Mutating a nanobody against a DUF861 domain-containing protein

The surface this nanobody covered was a patchwork of strands and loops on a DUF861 domain-containing protein from Pseudomonadota. It mixed acidic loops, arginine-bearing strands and some hydrophobic side chains. All structures and effects on binding described here came from computation, and none was measured in an experiment.

Target sequence: MAIENLKGAAAIPSDALEDRGTVDIPLSDPPCTLRGLTKAIVGRDDVQTGVWECSPGRFRRNNPHGEFMHFLSGECTFTSDEGEVLNIQGGDTLFFSPNTEGVWDVHTTVRKVYVLV

Starting nanobody sequence: QVQLQESGGGLVQAGGSLRLSCAKSGRRVIIFKIGWFRQAPGKEREFVAAIRLSGDRTNYADSVKGRFTILRDKGMNTAYLQMNSLEPEDTAVYYCAANQKETTNLNAYDFWGQGTQVTVSS

In silico complex, binder last:
């Protein structure tokens, strides 16, 4: 299929997203849980898109690939290892370069659409 | 064309050490996890170790825990398996593998290397 459609991404029921377990480096208990939906593009292994959802809590994460993110809902704070603090809510768009590292503090369940580049 | 290439295998005496390398070549691909597997003659391929790139979180088979260490270059071009205190039971062809999707399935891998022989003499 040449077109990948994420129709109604904000409206997908959470239980229709795939269970992705918990974050790799939790900083809170219980750990944040992840759910998601991945859309691969035929013939393009260097790009992925999808939906990512994360429950409240704190965790450390390395984003190994460049990543465009558009948040659909929820509120969180990202503090980079270099000290930049981003306060994020639904409607916000971020671009991360490869290997951006830092701490996420998720205040209410967040959902984003993303493209890995 | 994406290729995974293992190196560093060979013959070693029991109690010795080897370091395997896994290099990725070809076009860039999205990767979330790199793993090592092994297969002895007449046996099924078995999990050895994995590293998830979002936090460098590692997992090990019980049979190698404390003896083997998986590492990676942050540039994601090379992963390593440091094997210490080798035993004859570690004799196998060792394969590296990579996974393109974030998943809870420890056995889900999309790309596989050709393997490198490790032989541990008693």
């Amino acid at each position: 299929m040449a077109i990948e459609n994420l129709k109604g991404a904000a409206a997908i029921p959470s239980d229709a997203l795939e269970d992705r377990g918990t974050v790799d480096i939790p900083l809170s208990d219980p750990p944040c849980t992840l759910r998601g939906l991945t859309k691969a593009i035929v013939g393009r292994d260097d790009v992925q898109t999808g939906v990512w959802e994360c429950s409240p809590g704190r965790f450390r994460r390395n984003n190994p690939h460049g990543e465009f993110m558009h948040f659909l809902s929820g509120e969180c704070t990202f503090t980079s290892d270099e000290g930049e603090v981003l306060n994020i809510q639904g409607g916000d768009t971020l671009f991360f370069s490869p290997n951006t590292e830092g701490v996420w503090d998720v205040h209410t369940t967040v959902r984003k659409v993303y493209v890995l580049v | 064309q994406v290729q995974l290439q293992e190196s560093g295998g060979g013959l070693v005496q029991a109690g010795g050490s080897l370091r395997l390398s896994c290099a990725k070549s070809g076009r860039r691909v999205i990767i979330f996890k790199i793993g090592w597997f092994r297969q002895a003659p007449g046996k099924e391929r078995e999990f050895v170790a994995a590293i998830r790139l979002s936090g460098d979180r590692t997992n090990y088979a019980d049979s190698v825990k404390g003896r083997f260490t998986i590492l990676r270059d942050k540039g994601m071009n090379t992963a390593y398996l440091q094997m210490n205190s080798l035993e004859p039971e570690d004799t196998a062809v060792y394969y590296c593998a990579a996974n393109q999707k974030e998943t809870t399935n420890l056995n889900a891998y999309d790309f596989w290397g050709q393997g490198t022989q490790v032989t541990v003499s008693s």

Residues are numbered sequentially along each chain, not by an antibody scheme. At the start, the binder's CDR1 lay against target D45 to Q48, H65, L116 and V117. CDR2 met target D24 and R61 to P64, while CDR3 reached target D45, Q48 and R61. Each step mutated the current lead, the best design up to that point.

Step 1. The binder with T104S, in CDR3, was predicted to match the starting design. The threonine had only grazed target R20 and G21, and the serine made no lasting contact. Removing a methyl group this loosely engaged apparently cost nothing. The starting design remained the lead.

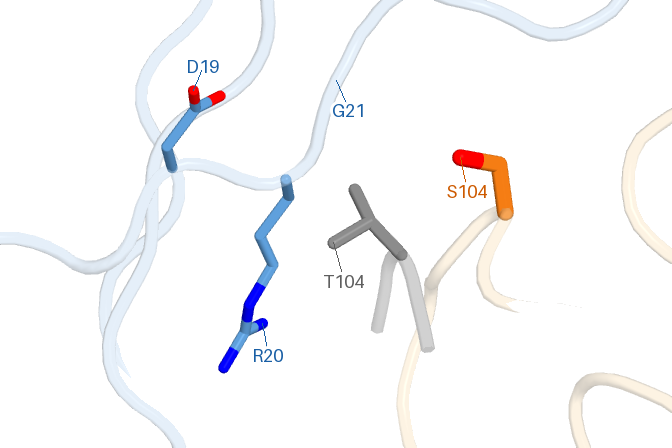
Close-up of T104S with target D19, R20 and G21, showing the old side chain in gray, the new one in orange and target residues in blue. The close-ups each come from a single predicted structure, whose polar contacts are dashed; the discussion ignores those that don't recur across predictions.

Step 2. S54T, in CDR2, was expected to improve binding, and it entered the lead. Like serine, threonine hydrogen-bonded to target D24, rested on R61 and paired backbones with N62. The gains appeared elsewhere: binder G55 formed a backbone hydrogen bond to D24, and binder F32 settled against target P64 and H65. Threonine's branched side chain may have steadied the loop while preserving the hydroxyl.

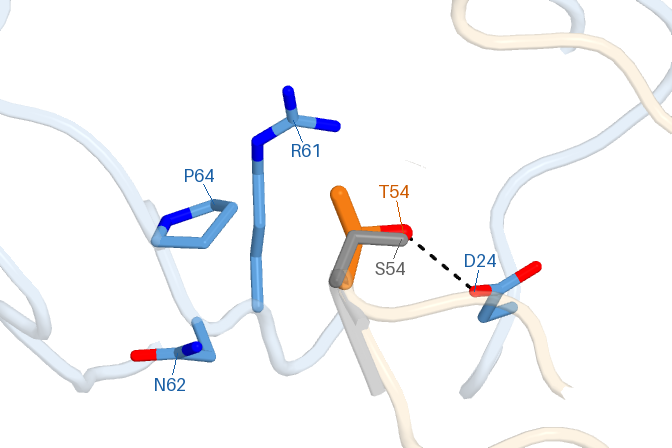
S54T with target D24, R61, N62 and P64.

Step 3. In the variant with V29Y and I30V in CDR1 and T54H in CDR2, the modelled hold on the target was weaker. Binder Y29 leaned on target D45 much as valine had, but the shorter V30 no longer reached H65. H54 traded the hydrogen bond to target D24 for one to R61, and binder G55 also let go of D24. Either region could have been responsible, and all three mutations were dropped.

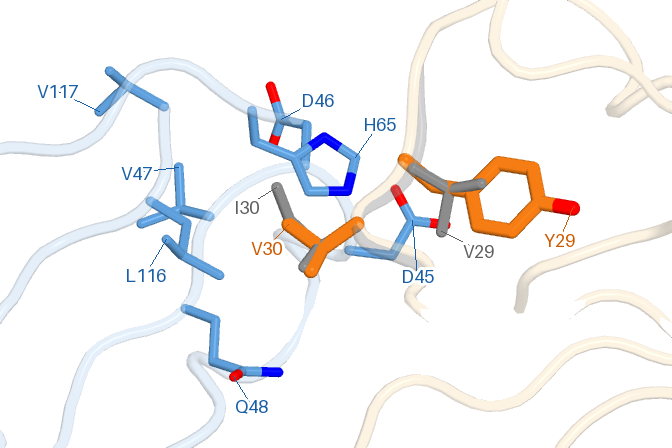
I30V and V29Y with target D45 to Q48, H65, L116 and V117.

Step 4. R57N, in CDR2, came out about equivalent to the current lead in predicted binding. Asparagine still lay against target D24 but lacked arginine's hydrogen bond to its backbone. Small gains elsewhere, including binder T54 touching target P64, may have offset that loss. The lead kept R57.

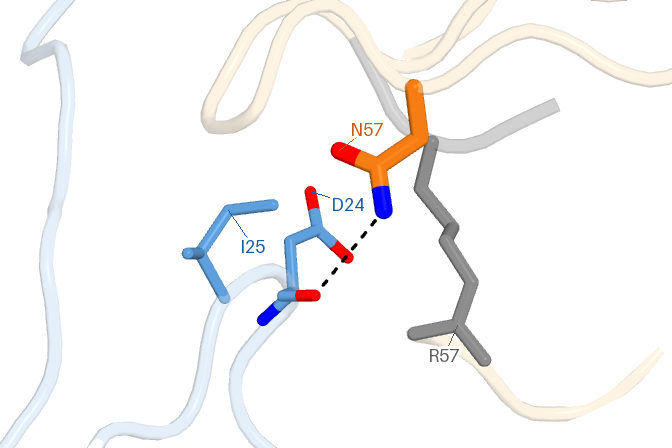
R57N with target D24 and I25.

Step 5. R28A, in CDR1, gave a binder likely on par with the current lead. Arginine had hydrogen-bonded to the backbones of target D46 and V117, whereas alanine merely brushed D45 and D46. Such bonds from a long, flexible side chain may add little over bonds to water. The mutation was not kept.

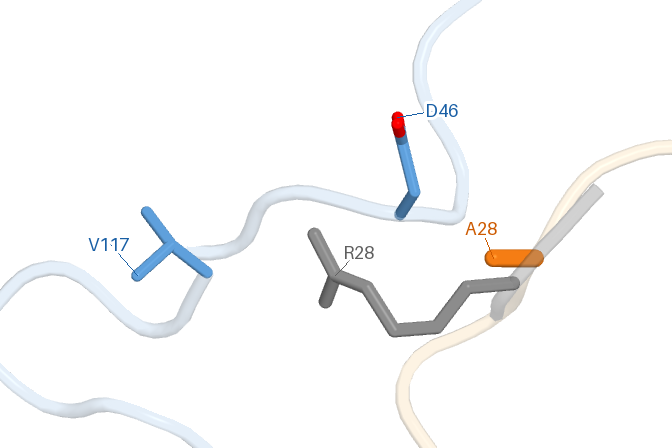
R28A with target D46 and V117.

Step 6. The binder with R52Y in CDR2 and K101R in CDR3 was predicted to underperform the current lead. Tyrosine gave up arginine's salt bridge to target D24 and hardly touched it. Binder R57 took up a salt bridge there, but G55 lost its bond to D24. Binder R101 behaved much like lysine, pairing with target E18 near the like-charged R20, though it no longer touched T38. The disturbance around D24 seemed the likelier cause, and neither mutation was adopted.

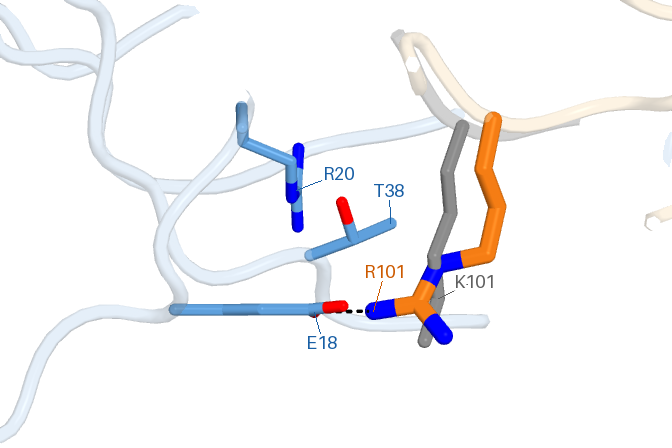
K101R with target E18, R20 and T38.

Step 7. N99G, Q100R and T104S, all in CDR3, were together expected to improve binding, and this variant became the lead. Binder position 99 had no stable contact before or after. R100 kept glutamine's hydrogen bonds to target D45 and Q48, added one to the V47 backbone and lay along D45, placing positive charge beside an acidic loop. Binder S104 now bonded to the backbones of target R20 and T22. Since T104S alone had been neutral, glycine's flexibility or the new arginine may have reseated the loop, but no single mutation could be credited.

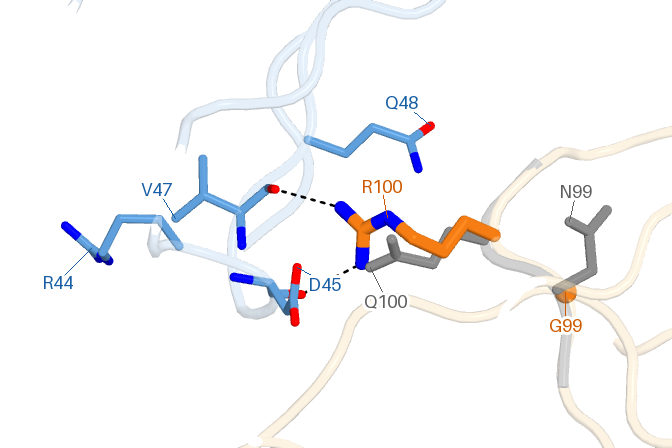
Q100R and N99G with target R44, D45, V47 and Q48.

Step 8. In the V29I variant, the computed hold on the target was essentially unchanged. Both side chains at this CDR1 position rested on target D45, and isoleucine's extra carbon found no new partner. The lead kept valine.

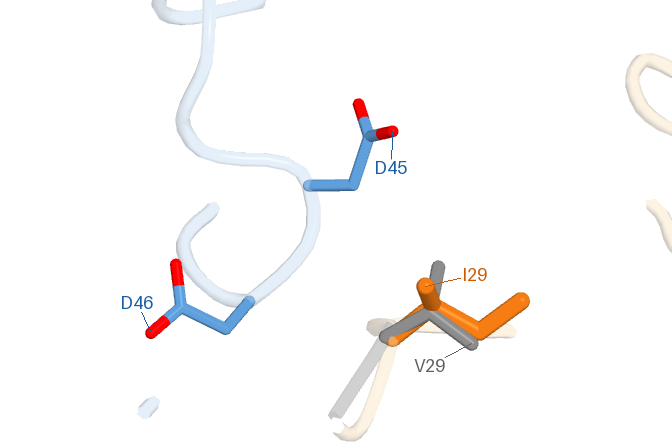
V29I with target D45 and D46.

Step 9. I31M, in CDR1, was roughly equivalent to the current lead in modelled binding. This position hydrogen-bonded to target H65 through its backbone, which methionine could do just as well. Binder L53 lost contact with target P64 at no evident cost, and I31 stayed.

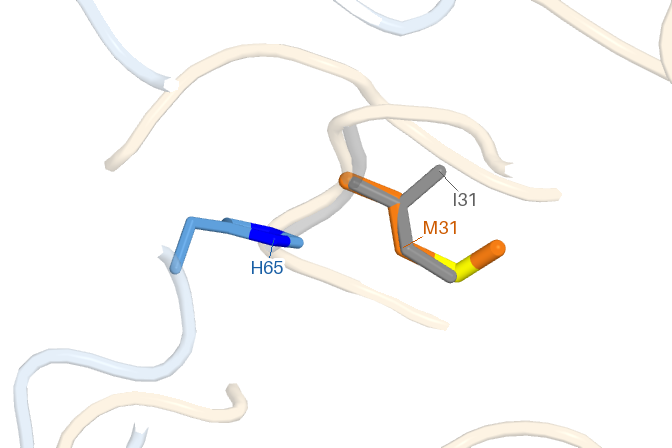
I31M with target H65.

Step 10. R28H in CDR1 with R57N in CDR2 gave a likely better binder than the current lead, and both were carried forward. Binder R28 had by now only skimmed the target, whereas the compact histidine ring sat against D46 and V117 and bonded to the V117 backbone. Binder N57 kept a hydrogen bond to the target D24 backbone and reached I25, and the backbones of binder D56 and N57 joined G55 in bonding to D24. Binder R52 exchanged its D24 salt bridge for a bond to the target T22 backbone. R57N had been neutral in an earlier lead, so the gain could have come from histidine, the pairing or the altered background.

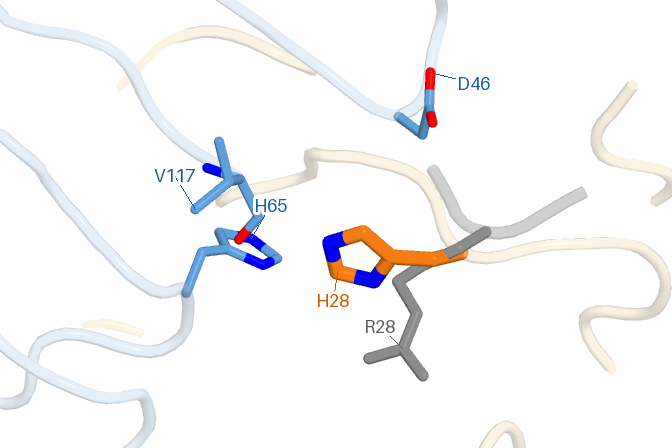
R28H with target D46, H65 and V117.

Step 11. The binder with I30D in CDR1 and E102Y in CDR3 was predicted to fall far below the current lead, and it was discarded. It could not be placed reliably on the target, so its contacts were unknown. Binder I30 had nestled among target residues including V47, L116 and V117, where a carboxylate would be hard to bury, especially beside D45 and D46. Binder E102 had formed a salt bridge with target R61, impossible for tyrosine, and a hydrogen bond to W52. Either mutation might have been enough.

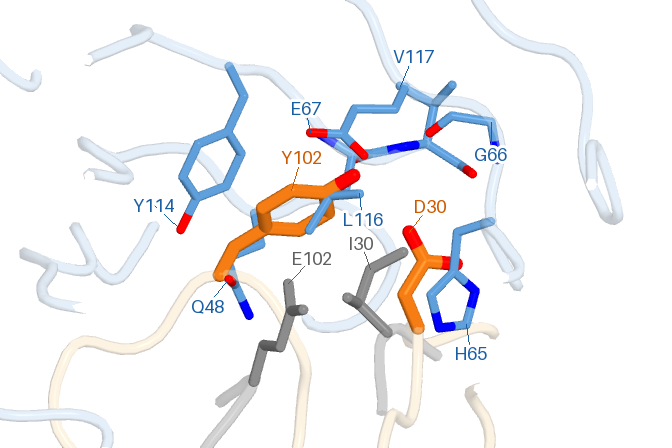
I30D and E102Y laid onto the earlier design's pose, with target residues including Q48, H65, L116 and V117.

Step 12. R52H in CDR2 with K101R in CDR3 was expected to weaken binding, and the lead was unchanged. Histidine still touched target D24 but lost arginine's bond to the T22 backbone, and the backbone bonds from binder G55, D56 and N57 to D24 disappeared. Binder R101 reproduced lysine's contacts with target E18 and R20. This again pointed toward position 52, although K101R was present both times and could not be cleared.

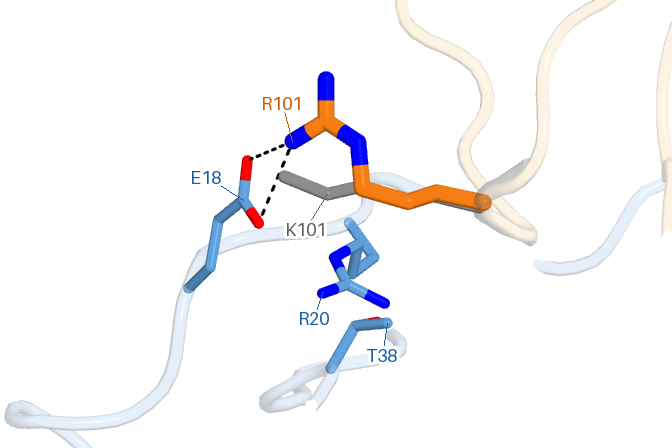
K101R with target E18, R20 and T38.

Step 13. In the S104H variant, the predicted hold on the target was weaker, so serine stayed in CDR3. Histidine kept the bond to the target T22 backbone and reached D24, but lost the backbone pairing with R20. Binder R52 switched from T22 back to a D24 salt bridge, while G55 and D56 released D24. The larger ring probably intruded on the arrangement CDR2 had formed there.

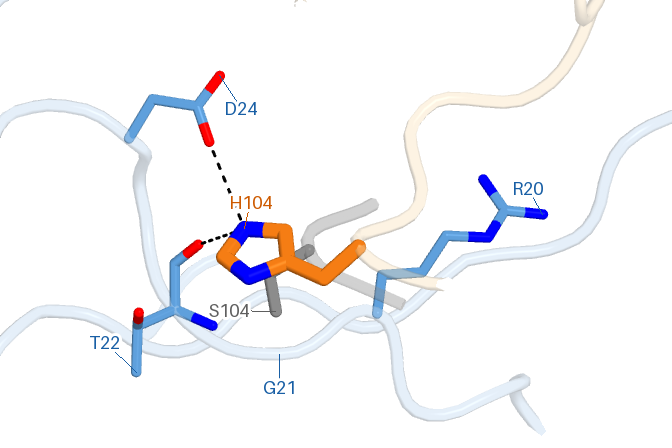
S104H with target R20, G21, T22 and D24.

Step 14. G55D, in CDR2, was far weaker than the current lead in computed binding and was set aside. Glycine had offered its backbone to target D24. Aspartate instead lay against I25, and the backbone bonds from binder D56 and N57 to D24 went too, although R52 regained its salt bridge. The turn probably needed glycine's small size or backbone freedom, and a negative charge near D24 may have added to the penalty.

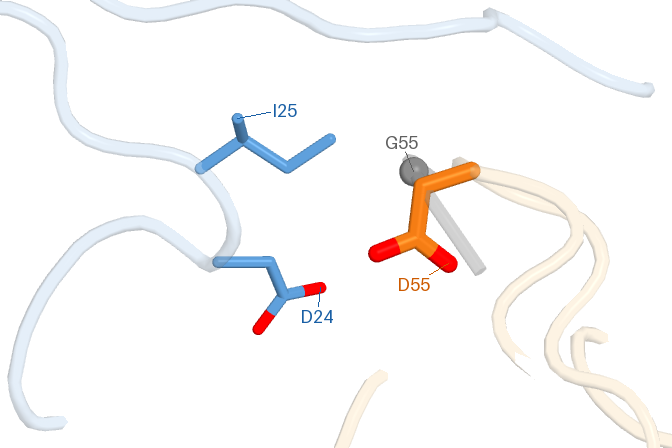
G55D with target D24 and I25.

Step 15. H28R in CDR1, with R52S and T54I in CDR2, gave a likely poorer binder than the current lead, and none was kept. Binder R28 bonded to the target D46 and V117 backbones without histidine's close packing. S52 hydrogen-bonded to target D24 but no longer reached T22. I54 fitted against target D24, R61 and P64, yet had no hydroxyl to offer D24. The backbone bonds from binder G55 to N57 vanished again, suggesting that disruption of CDR2 contributed.

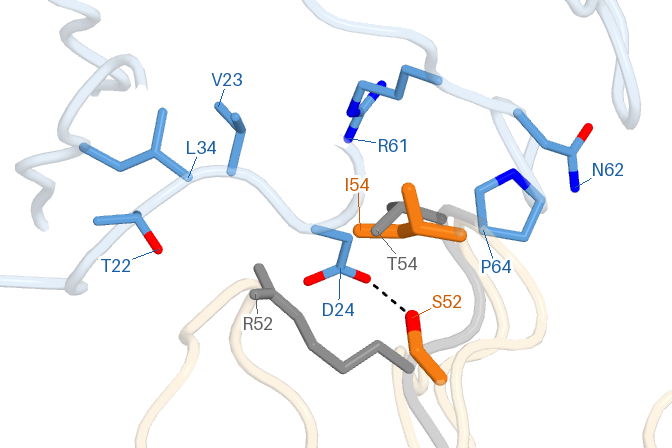
T54I and R52S with target residues including T22, D24, R61, N62 and P64.

Step 16. The binder with I30F in CDR1, and R52K and D56Y in CDR2, was predicted to underperform the current lead, which was retained. Phenylalanine still touched target Q48, H65, L116 and V117 but lost D46, V47 and the backbone pairing with D45. Neighbouring binder H28 also came away, as though the ring had pushed CDR1 outward. Binder K52 formed a salt bridge with target D24 in place of the T22 bond, and Y56 left D24 to bond with N62 and E101. The individual effects could not be separated.

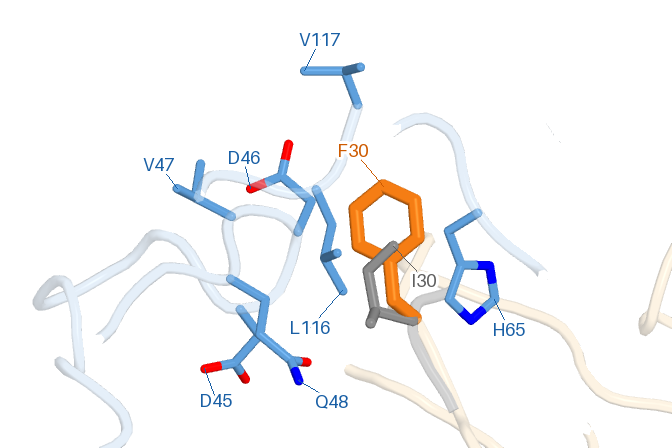
I30F with target D45 to Q48, H65, L116 and V117.

Step 17. F32M in CDR1 with G55L in CDR2 was expected to weaken binding greatly, and both were rejected. Methionine kept target L116 and touched Q48 but lost the aromatic ring's contacts with P64 and H65. Binder L55 left target D24 for R20 and L34, and the whole nanobody shifted. With G55D, this suggested that position 55 tolerated side chains poorly even when uncharged, though F32M may have shared the blame.

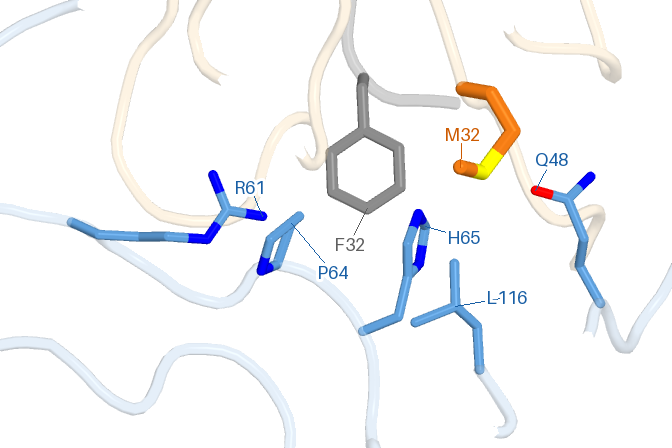
F32M with target Q48, R61, P64, H65 and L116.

The best design overall came from step 10 and carried R28H, S54T, R57N, N99G, Q100R and T104S. It was predicted to bind far better than the start, with a confidently modelled interface.

Final nanobody sequence: QVQLQESGGGLVQAGGSLRLSCAKSGRHVIIFKIGWFRQAPGKEREFVAAIRLTGDNTNYADSVKGRFTILRDKGMNTAYLQMNSLEPEDTAVYYCAAGRKETSNLNAYDFWGQGTQVTVSS

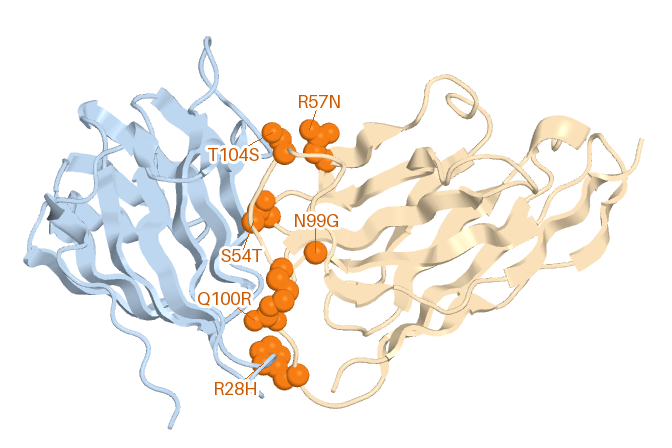
The whole final complex, with the target in pale blue, the binder in pale orange and side chains that differ from the start as orange spheres.

The predictions favored a CDR2 that wrapped target D24 in hydrogen bonds, using glycine at binder position 55, a small hydroxyl-bearing threonine at 54, and the backbones of 56 and 57. That network accompanied better outcomes than a salt bridge to D24 did. Arginine was favored at 52, though its replacements were never tested alone.

In CDR1, the predictions favored a medium-sized aliphatic isoleucine at 30 and an aromatic phenylalanine at 32, covering the patch around target H65 and L116, with histidine at 28 beside V117. In CDR3, they favored arginine at 100 by the acidic D45 loop, glycine at 99, glutamate at 102 facing target R61, and a small serine at 104. Most of these preferences rested on combined mutations, while positions 29 and 31 accepted conservative swaps. The changes to avoid, by these predictions, were a side chain at 55 and bulk at 104, and probably also charge or a large ring at 30 and loss of the hydroxyl at 54 or the acid at 102.